# Designing a minibinder against a possible Psychrobacter ribosomal-protein-alanine acetyltransferase

Target (possibly one domain of the protein): MLAIKVLSTASVENHPIIQAVANIETVIQPQDAWGYQTIVELLAQDIIDLLAVYQSKKVVGYCLYQVVFEQAEILRIGTHPDYQRQGVASRIFARLEAELQAKQVESLLLEVRADNVPAIALYEQQAFAVIHKRKGYYHLLGQPAVDALIMQRVYN

Starting binder: EIRDILKGMTREELKKSLKEAIELAKEIYENISNSIDRSEAIIELLFLIKPYINVLYGSSSVV

The two are predicted to dock like this:
Amino acid sequence: MLAIKVLSTASVENHPIIQAVANIETVIQPQDAWGYQTIVELLAQDIIDLLAVYQSKKVVGYCLYQVVFEQAEILRIGTHPDYQRQGVASRIFARLEAELQAKQVESLLLEVRADNVPAIALYEQQAFAVIHKRKGYYHLLGQPAVDALIMQRVYN
Amino acid sequence: EIRDILKGMTREELKKSLKEAIELAKEIYENISNSIDRSEAIIELLFLIKPYINVLYGSSSVV
Repeated sequence: MLAIKVLSTASVENHPIIQAVANIETVIQPQDAWGYQTIVELLAQDIIDLLAVYQSKKVVGYCLYQVVFEQAEILRIGTHPDYQRQGVASRIFARLEAELQAKQVESLLLEVRADNVPAIALYEQQAFAVIHKRKGYYHLLGQPAVDALIMQRVYN
Repeated sequence: EIRDILKGMTREELKKSLKEAIELAKEIYENISNSIDRSEAIIELLFLIKPYINVLYGSSSVV
């Protein structure tokens, strides 16, 4: 049974959850991981929340997002590789919809690399559609530039 | 564009600027009238804030 907690602050009781999310970040994004201190600093902003998903007592998924009035944007989302294909992502999006609708949010945005075909397919299954493209947005020295897609899910 | 300018700032300047950008977004919101483009204007407030997060902490794109 998956359980969910939403954090708006980095209070002492939340330290273990924040550390667990930082650990997942290092597994799924080792070259661009958001560490413990980064997440603490982000949660200091009153527009940013962290959603964490548990299986039993272990954090297995998360979503860091910001809300600016009637619009929201995912900043980071992830599922531990050992727990993929177990409904964690779907549970994140379902709880996120409930949280955002309670705040009268009209839509949710995200930004994804255009070459990340599996992620784009997942977001399309969650009712996101591409609304904008930033040509050549991602590039590293010695690699071809990659576009950024802005995707949006509108809530009714 | 704005990312190149922000990359020239110190970490402390960026943290201050992030907080200021959030406060500015709240002030802009209070002055947005009921217009046809209200939703799009508010989405632009998200775009105002995000470059500071990206430069300060790294890419905020999903994977």

All structures and binding outcomes here are predictions drawn from computer models of the interface, not measurements.

## Step 1: S59G

Q: Binder loop residue S59 hydrogen-bonds through its backbone to target R76. Assume S59G is introduced. Is binding predicted to drop against the baseline, the best design so far?

A: Yes, it is predicted to drop, and the starting binder stays. The model cannot place this variant with confidence, so the cause is uncertain.

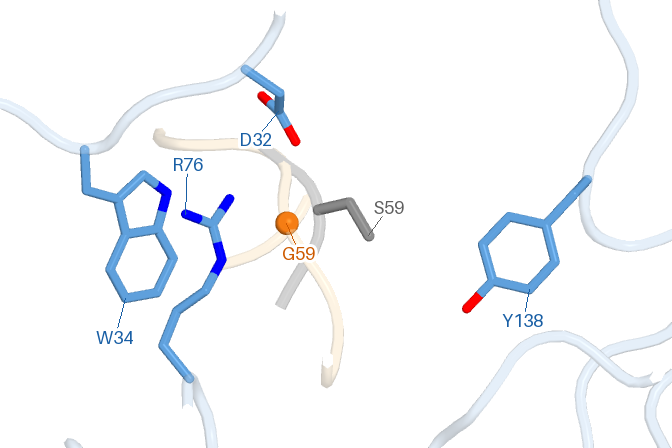
S59G near target D32, W34, R76 and Y138, with the old side chain gray, the new one orange and target residues blue. The close-ups each come from a single predicted structure, whose polar contacts are dashed; only those that persist from model to model count as bonds in the text.

## Step 2: F47L/P51D/V62N

Q: In binder helix 3, F47 grazes target R134 and I150, and P51 has no steady partner. Loop residue V62 contacts target residues including I77, V112 and Y123. How would you categorise F47L/P51D/V62N?

A: Affinity-enhancing, by prediction, and it becomes the baseline. L47 packs against target I150. D51 forms a salt bridge with target R134 and a hydrogen bond with Y137, despite lying near the like-charged E111. N62 makes no steady contact. The helix gains may outweigh that loss, but no mutation can be credited alone.

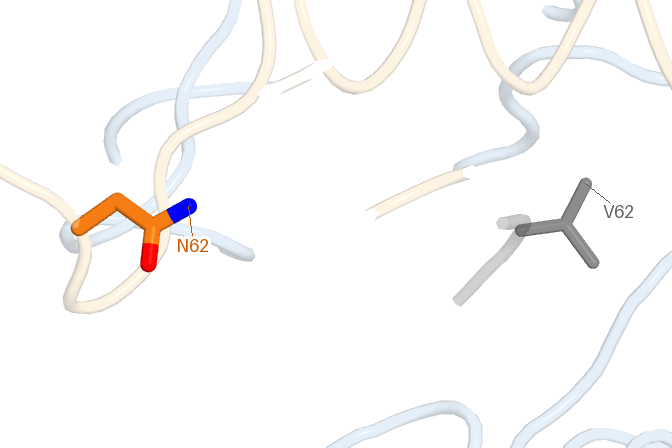
V62N, with the old binder laid onto the new pose and no target residue close enough to draw.

## Step 3: Y57Q

Q: Binder Y57, in helix 3, rests against target W34, T38, E41 and L42 and hydrogen-bonds to E41. How is predicted binding affected by Y57Q?

A: Negatively, so the baseline holds. Glutamine keeps target W34 and T38 and hydrogen-bonds to T38 and the A33 backbone, but loses E41 and L42. New polar bonds apparently cannot replace the ring's broad coverage.

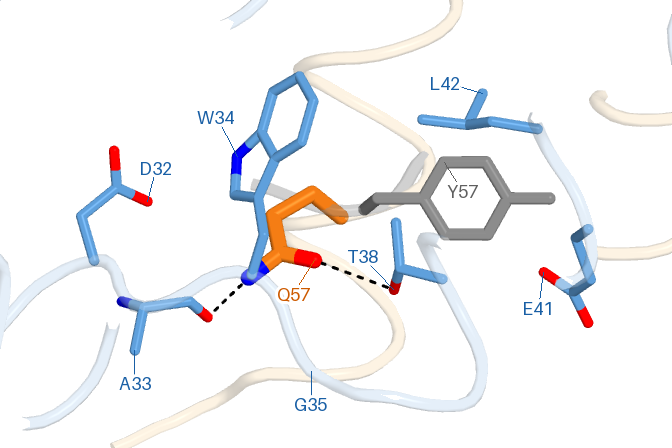
Y57Q beside target A33, W34, T38, E41 and L42.

## Step 4: I49D

Q: Binder I49, in helix 3, only brushes target I47 and Q66. Assume I49D is introduced. Is binding predicted to drop?

A: Yes, and it is not kept. D49 hydrogen-bonds to target Q66, but the pose shifts and binder I22 leaves target Q45 and I47. Placing a charge beside a hydrophobic side chain may cost more than the bond returns.

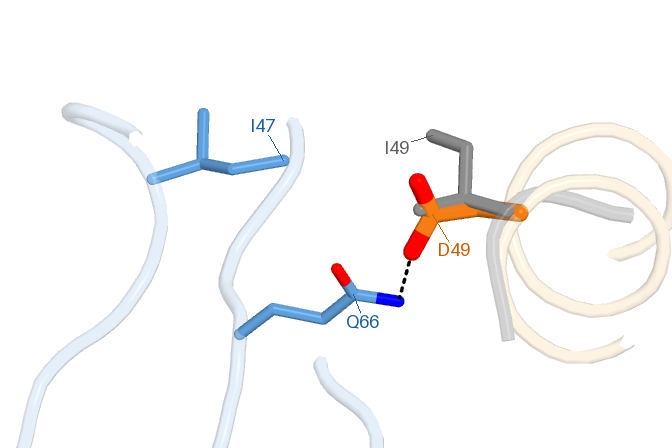
I49D with target I47 and Q66.

## Step 5: Y57L

Q: Binder Y57 still spans target W34, T38, E41 and L42. Does Y57L enhance, reduce or preserve affinity?

A: It is predicted to reduce it greatly and is discarded. Leucine touches only target W34 and T38. Hydrophobicity alone seems insufficient without tyrosine's reach and hydroxyl.

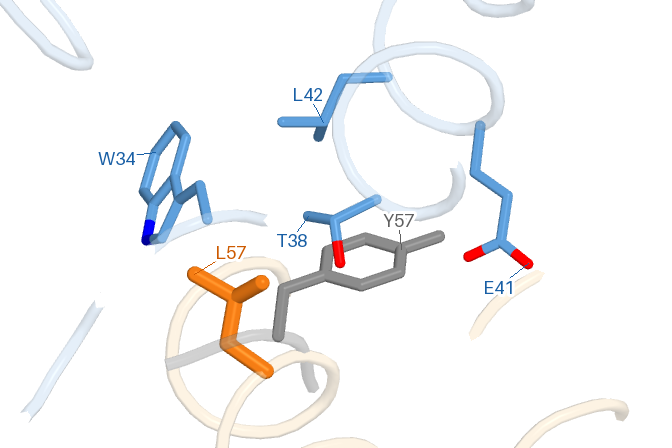
Y57L among target W34, T38, E41 and L42.

## Step 6: L46R

Q: Binder L46, in helix 3, lies on target strand residues Q66, V68, Q71 and A72. How does L46R affect predicted binding?

A: Negatively, and leucine stays. Arginine bonds to target Q71 and pairs with E73, but the pose moves and binder I42 and I43 lose packing. This surface probably suits a snug nonpolar side chain better than a long charged one.

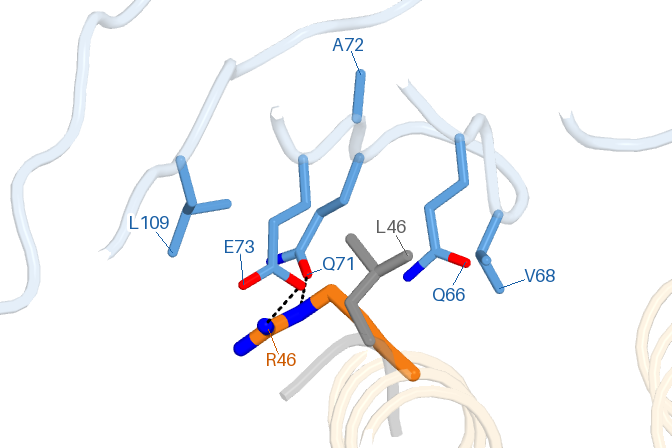
L46R against target Q66, V68, Q71, A72 and E73.

## Step 7: R11H/A25I/Y57R

Q: In binder helix 2, R11 forms a salt bridge with target E41, and A25 skims V68 and F69. Binder Y57 covers the target's W34 patch. With R11H/A25I/Y57R, is binding predicted to drop?

A: Yes, so the baseline stands. H11 hydrogen-bonds to target E41, and I25 adds little contact. R57 pairs with target D32 but gives up E41 and L42. Weaker engagement of E41 may contribute, especially as binder K15 also loses its salt bridge there.

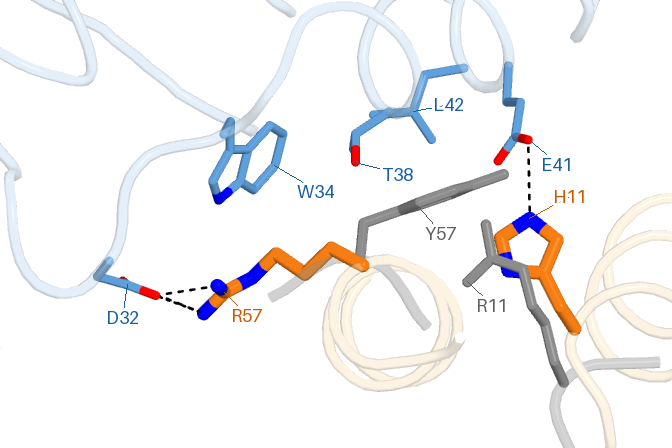
Y57R and R11H near target D32, W34, T38 and E41.

## Step 8: N54F

Q: Binder N54, in helix 3, makes only glancing contact with target W34, E111 and Y137. How would you categorise N54F?

A: Affinity-enhancing in the model, giving a new baseline. F54 packs against target W34, while binder I2 reaches target Y137 and binder R3 pairs with target E111. The ring likely fills space beside the tryptophan that asparagine leaves underused.

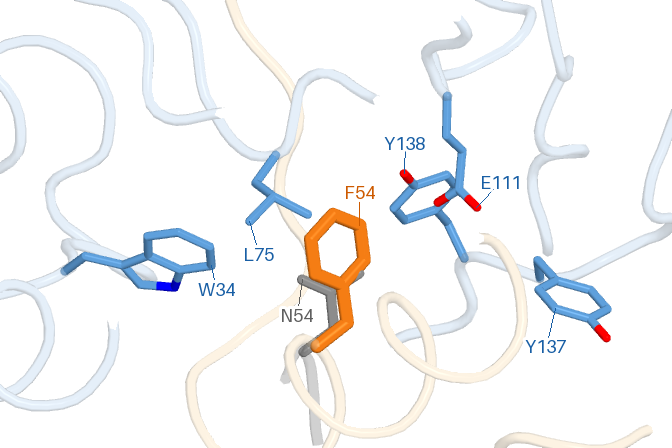
N54F near target W34, L75, E111 and Y137.

## Step 9: E1W

Q: The binder's first residue, E1, leans on target Y137. How is predicted binding affected by E1W?

A: It isn't, really, and E1 stays. Tryptophan merely grazes target K135 and Y137, suggesting that this chain end offers a large ring little to grip.

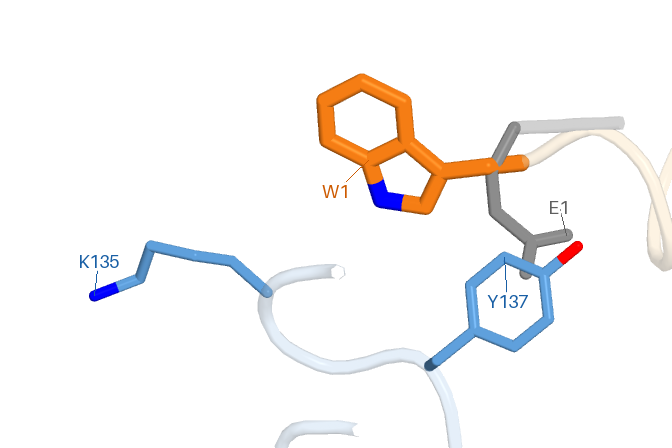
E1W beside target K135 and Y137.

## Step 10: E1S/A25G/Y57R/S60P

Q: Binder E1 touches target Y137, A25 skims V68 and F69, Y57 covers the W34 patch, and loop residue S60 hydrogen-bonds to D32. Assume E1S/A25G/Y57R/S60P is introduced. Is binding predicted to drop?

A: Yes, sharply, and the set is dropped. The pose shifts, leaving S1, G25 and P60 without steady partners. R57 holds only target D32 and W34. Losing tyrosine is a plausible cause, and glycine may also loosen helix 2.

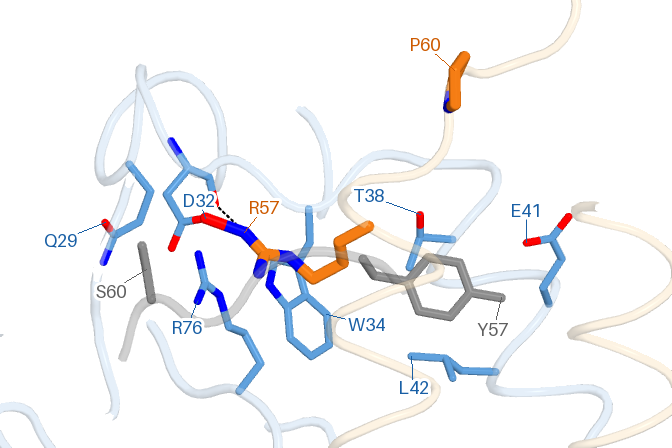
Y57R and S60P near target Q29, D32, W34 and E41.

## Step 11: I53V

Q: Binder I53, in helix 3, nestles against target W34, L42 and L75. Which category fits I53V: enhancing, reducing or neutral?

A: Strongly affinity-reducing, by prediction, so isoleucine stays. Valine keeps target W34 and L42 but misses L75. Removing even one carbon probably leaves a gap in this hydrophobic cluster.

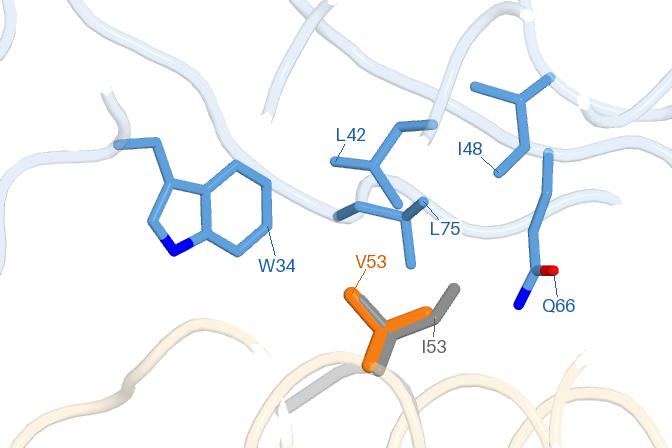
I53V with target W34, L42 and L75.

## Step 12: R3L/I43L/Y57V

Q: Binder R3, in helix 1, pairs with target E111 and touches Y137. I43, in helix 3, contacts target Q71 and L109, and Y57 bonds to target W34 and E41. How does R3L/I43L/Y57V affect predicted binding?

A: Very negatively, and the baseline holds. L3 keeps target Y137 but cannot form the salt bridge, L43 loses Q71, and V57 loses E41 and the backbone bond to W34. Any of these losses could contribute.

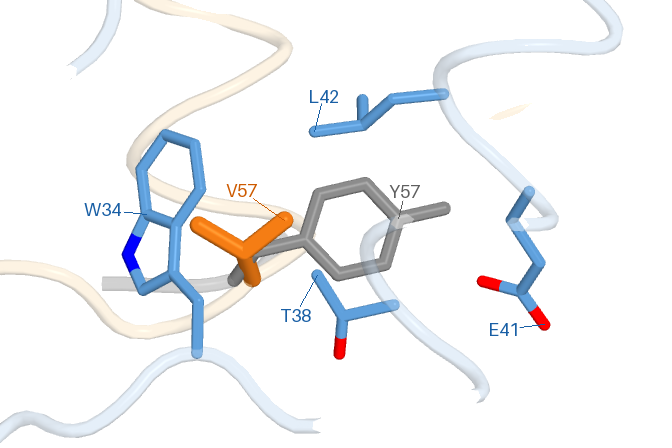
Y57V among target W34, T38, E41 and L42.

## Step 13: E1F/I22F/Y57H

Q: Binder E1 touches target Y137, I22 in helix 2 meets target Q45 and I47, and Y57 covers the W34 patch. Given E1F/I22F/Y57H, is binding predicted to drop?

A: Yes, and none is retained. F1 adds target G136, but F22 loses Q45, and H57 loses W34 and the hydrogen bond to E41. The smaller ring may be unable to span the patch, though this step does not isolate it.

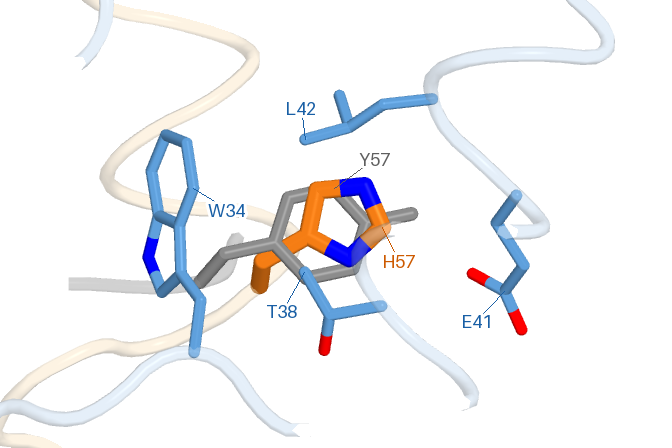
Y57H near target W34, T38, E41 and L42.

## Step 14: I36E

Q: Binder I36, in helix 3, has no steady contact with the target. How would you categorise I36E?

A: Affinity-enhancing, as modelled, and it joins the baseline. E36 has no steady partner either, so contacts do not explain the gain. Glutamate may simply suit a solvent-facing position.

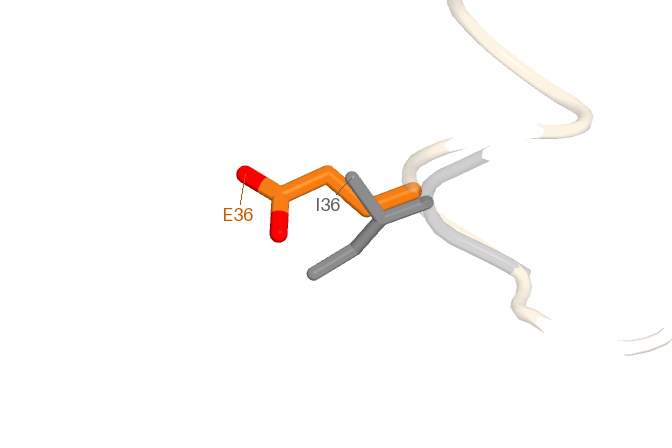
I36E, with no target residue close enough to draw.

## Step 15: I42L/I49L/S59G/S60P

Q: In binder helix 3, I42 touches target V68 and Q71, and I49 touches target I47. Loop residues S59 and S60 both bond to target D32. How is predicted binding affected by I42L/I49L/S59G/S60P?

A: Positively, and the set is carried forward. Binder L42 adds target F69, and L49 moves onto Q66. G59 bonds through its backbone to target D32 and R76, while P60 bonds to Q29 and packs against Y138. Both loop mutations appeared in unfavorable steps earlier, so their effects may depend on context, or the leucines may supply the gain.

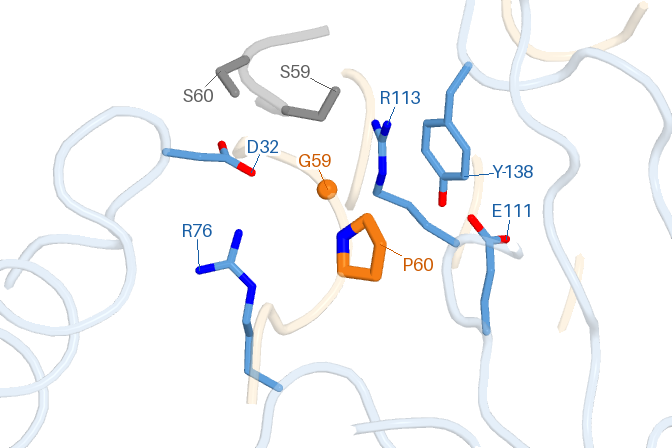
S60P and S59G near target D32, R76 and Y138, with the old binder laid onto the new pose.

## Step 16: K26Q/L46V/L47F/P60R

Q: Binder K26, in helix 2, brushes target F69. L46 covers target Q66, V68, Q71, A72, E73 and L109, L47 touches I150, and P60 meets Q29 and Y138. Assume K26Q/L46V/L47F/P60R is introduced. Is binding predicted to drop?

A: Yes, steeply, so the baseline stands. Q26 changes little and F47 adds target L109, but V46 packs against only V68 and E73, and R60 trades Q29 and Y138 for D32. Reduced coverage at binder position 46 is one likely contributor.

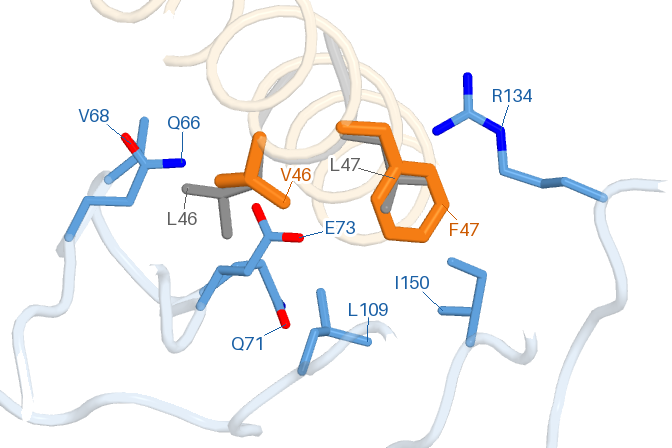
L46V and L47F near target V68, E73, L109 and I150.

## Step 17: I43P

Q: Binder I43 sits against target Q71 and L109. Is I43P enhancing, reducing or neutral for affinity?

A: Greatly reducing, by prediction, and it is not kept. P43 retains target Q71 but loses L109. Proline lacks a backbone amide hydrogen and probably also distorts helix 3.

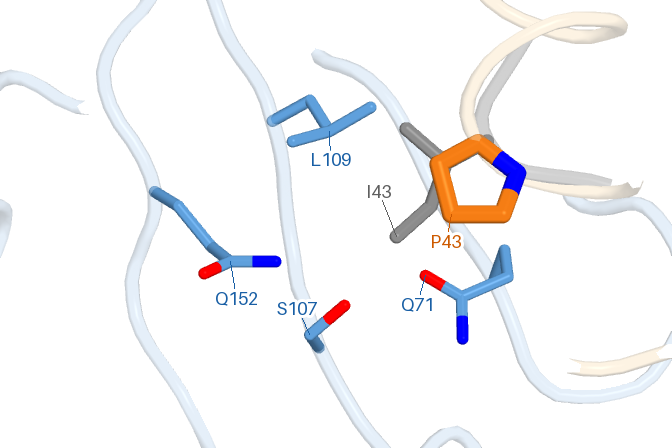
I43P near target Q71 and L109.

## The resulting design

The best design is the baseline from step 15, carrying I36E/I42L/F47L/I49L/P51D/N54F/S59G/S60P/V62N. It is predicted to bind far better than the starting binder, with a confidently modelled interface.

Final binder: EIRDILKGMTREELKKSLKEAIELAKEIYENISNSEDRSEALIELLLLLKDYIFVLYGGPSNV

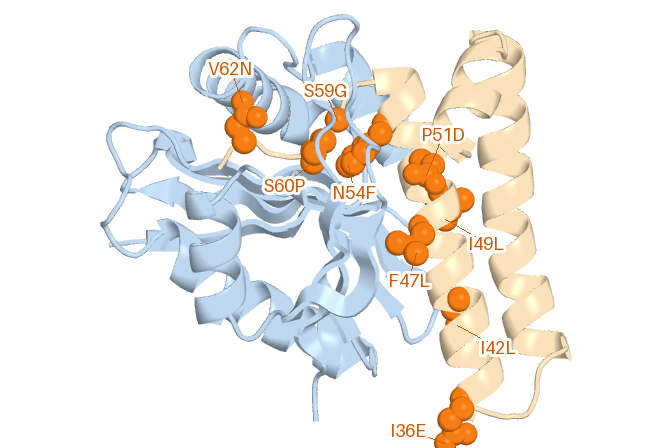
The whole final complex, with the target pale blue, the binder pale orange and side chains that differ from the start as orange spheres.

## What this target wants

The predictions favor a binder whose helix 3 carries the interface. Around target W34, they favor isoleucine at binder position 53 to reach L75, phenylalanine at 54, and tyrosine at 57 to span the patch and bond to E41. Along the target's strands, they favor aliphatic side chains, especially binder I43 and L46, supported by leucines at 42, 47 and 49.

Charges fit where they have partners: binder R3 with target E111, binder K50 with target E73 and E111, and binder D51 with target R134. These pairings were not tested singly, and the binder's G59–P60 loop succeeds only as part of a set.

The predictions argue against replacing binder Y57, shortening I53, placing arginine at 46 or aspartate at 49, and putting proline at 43. A new hydrogen bond or salt bridge seldom appears to repay lost packing.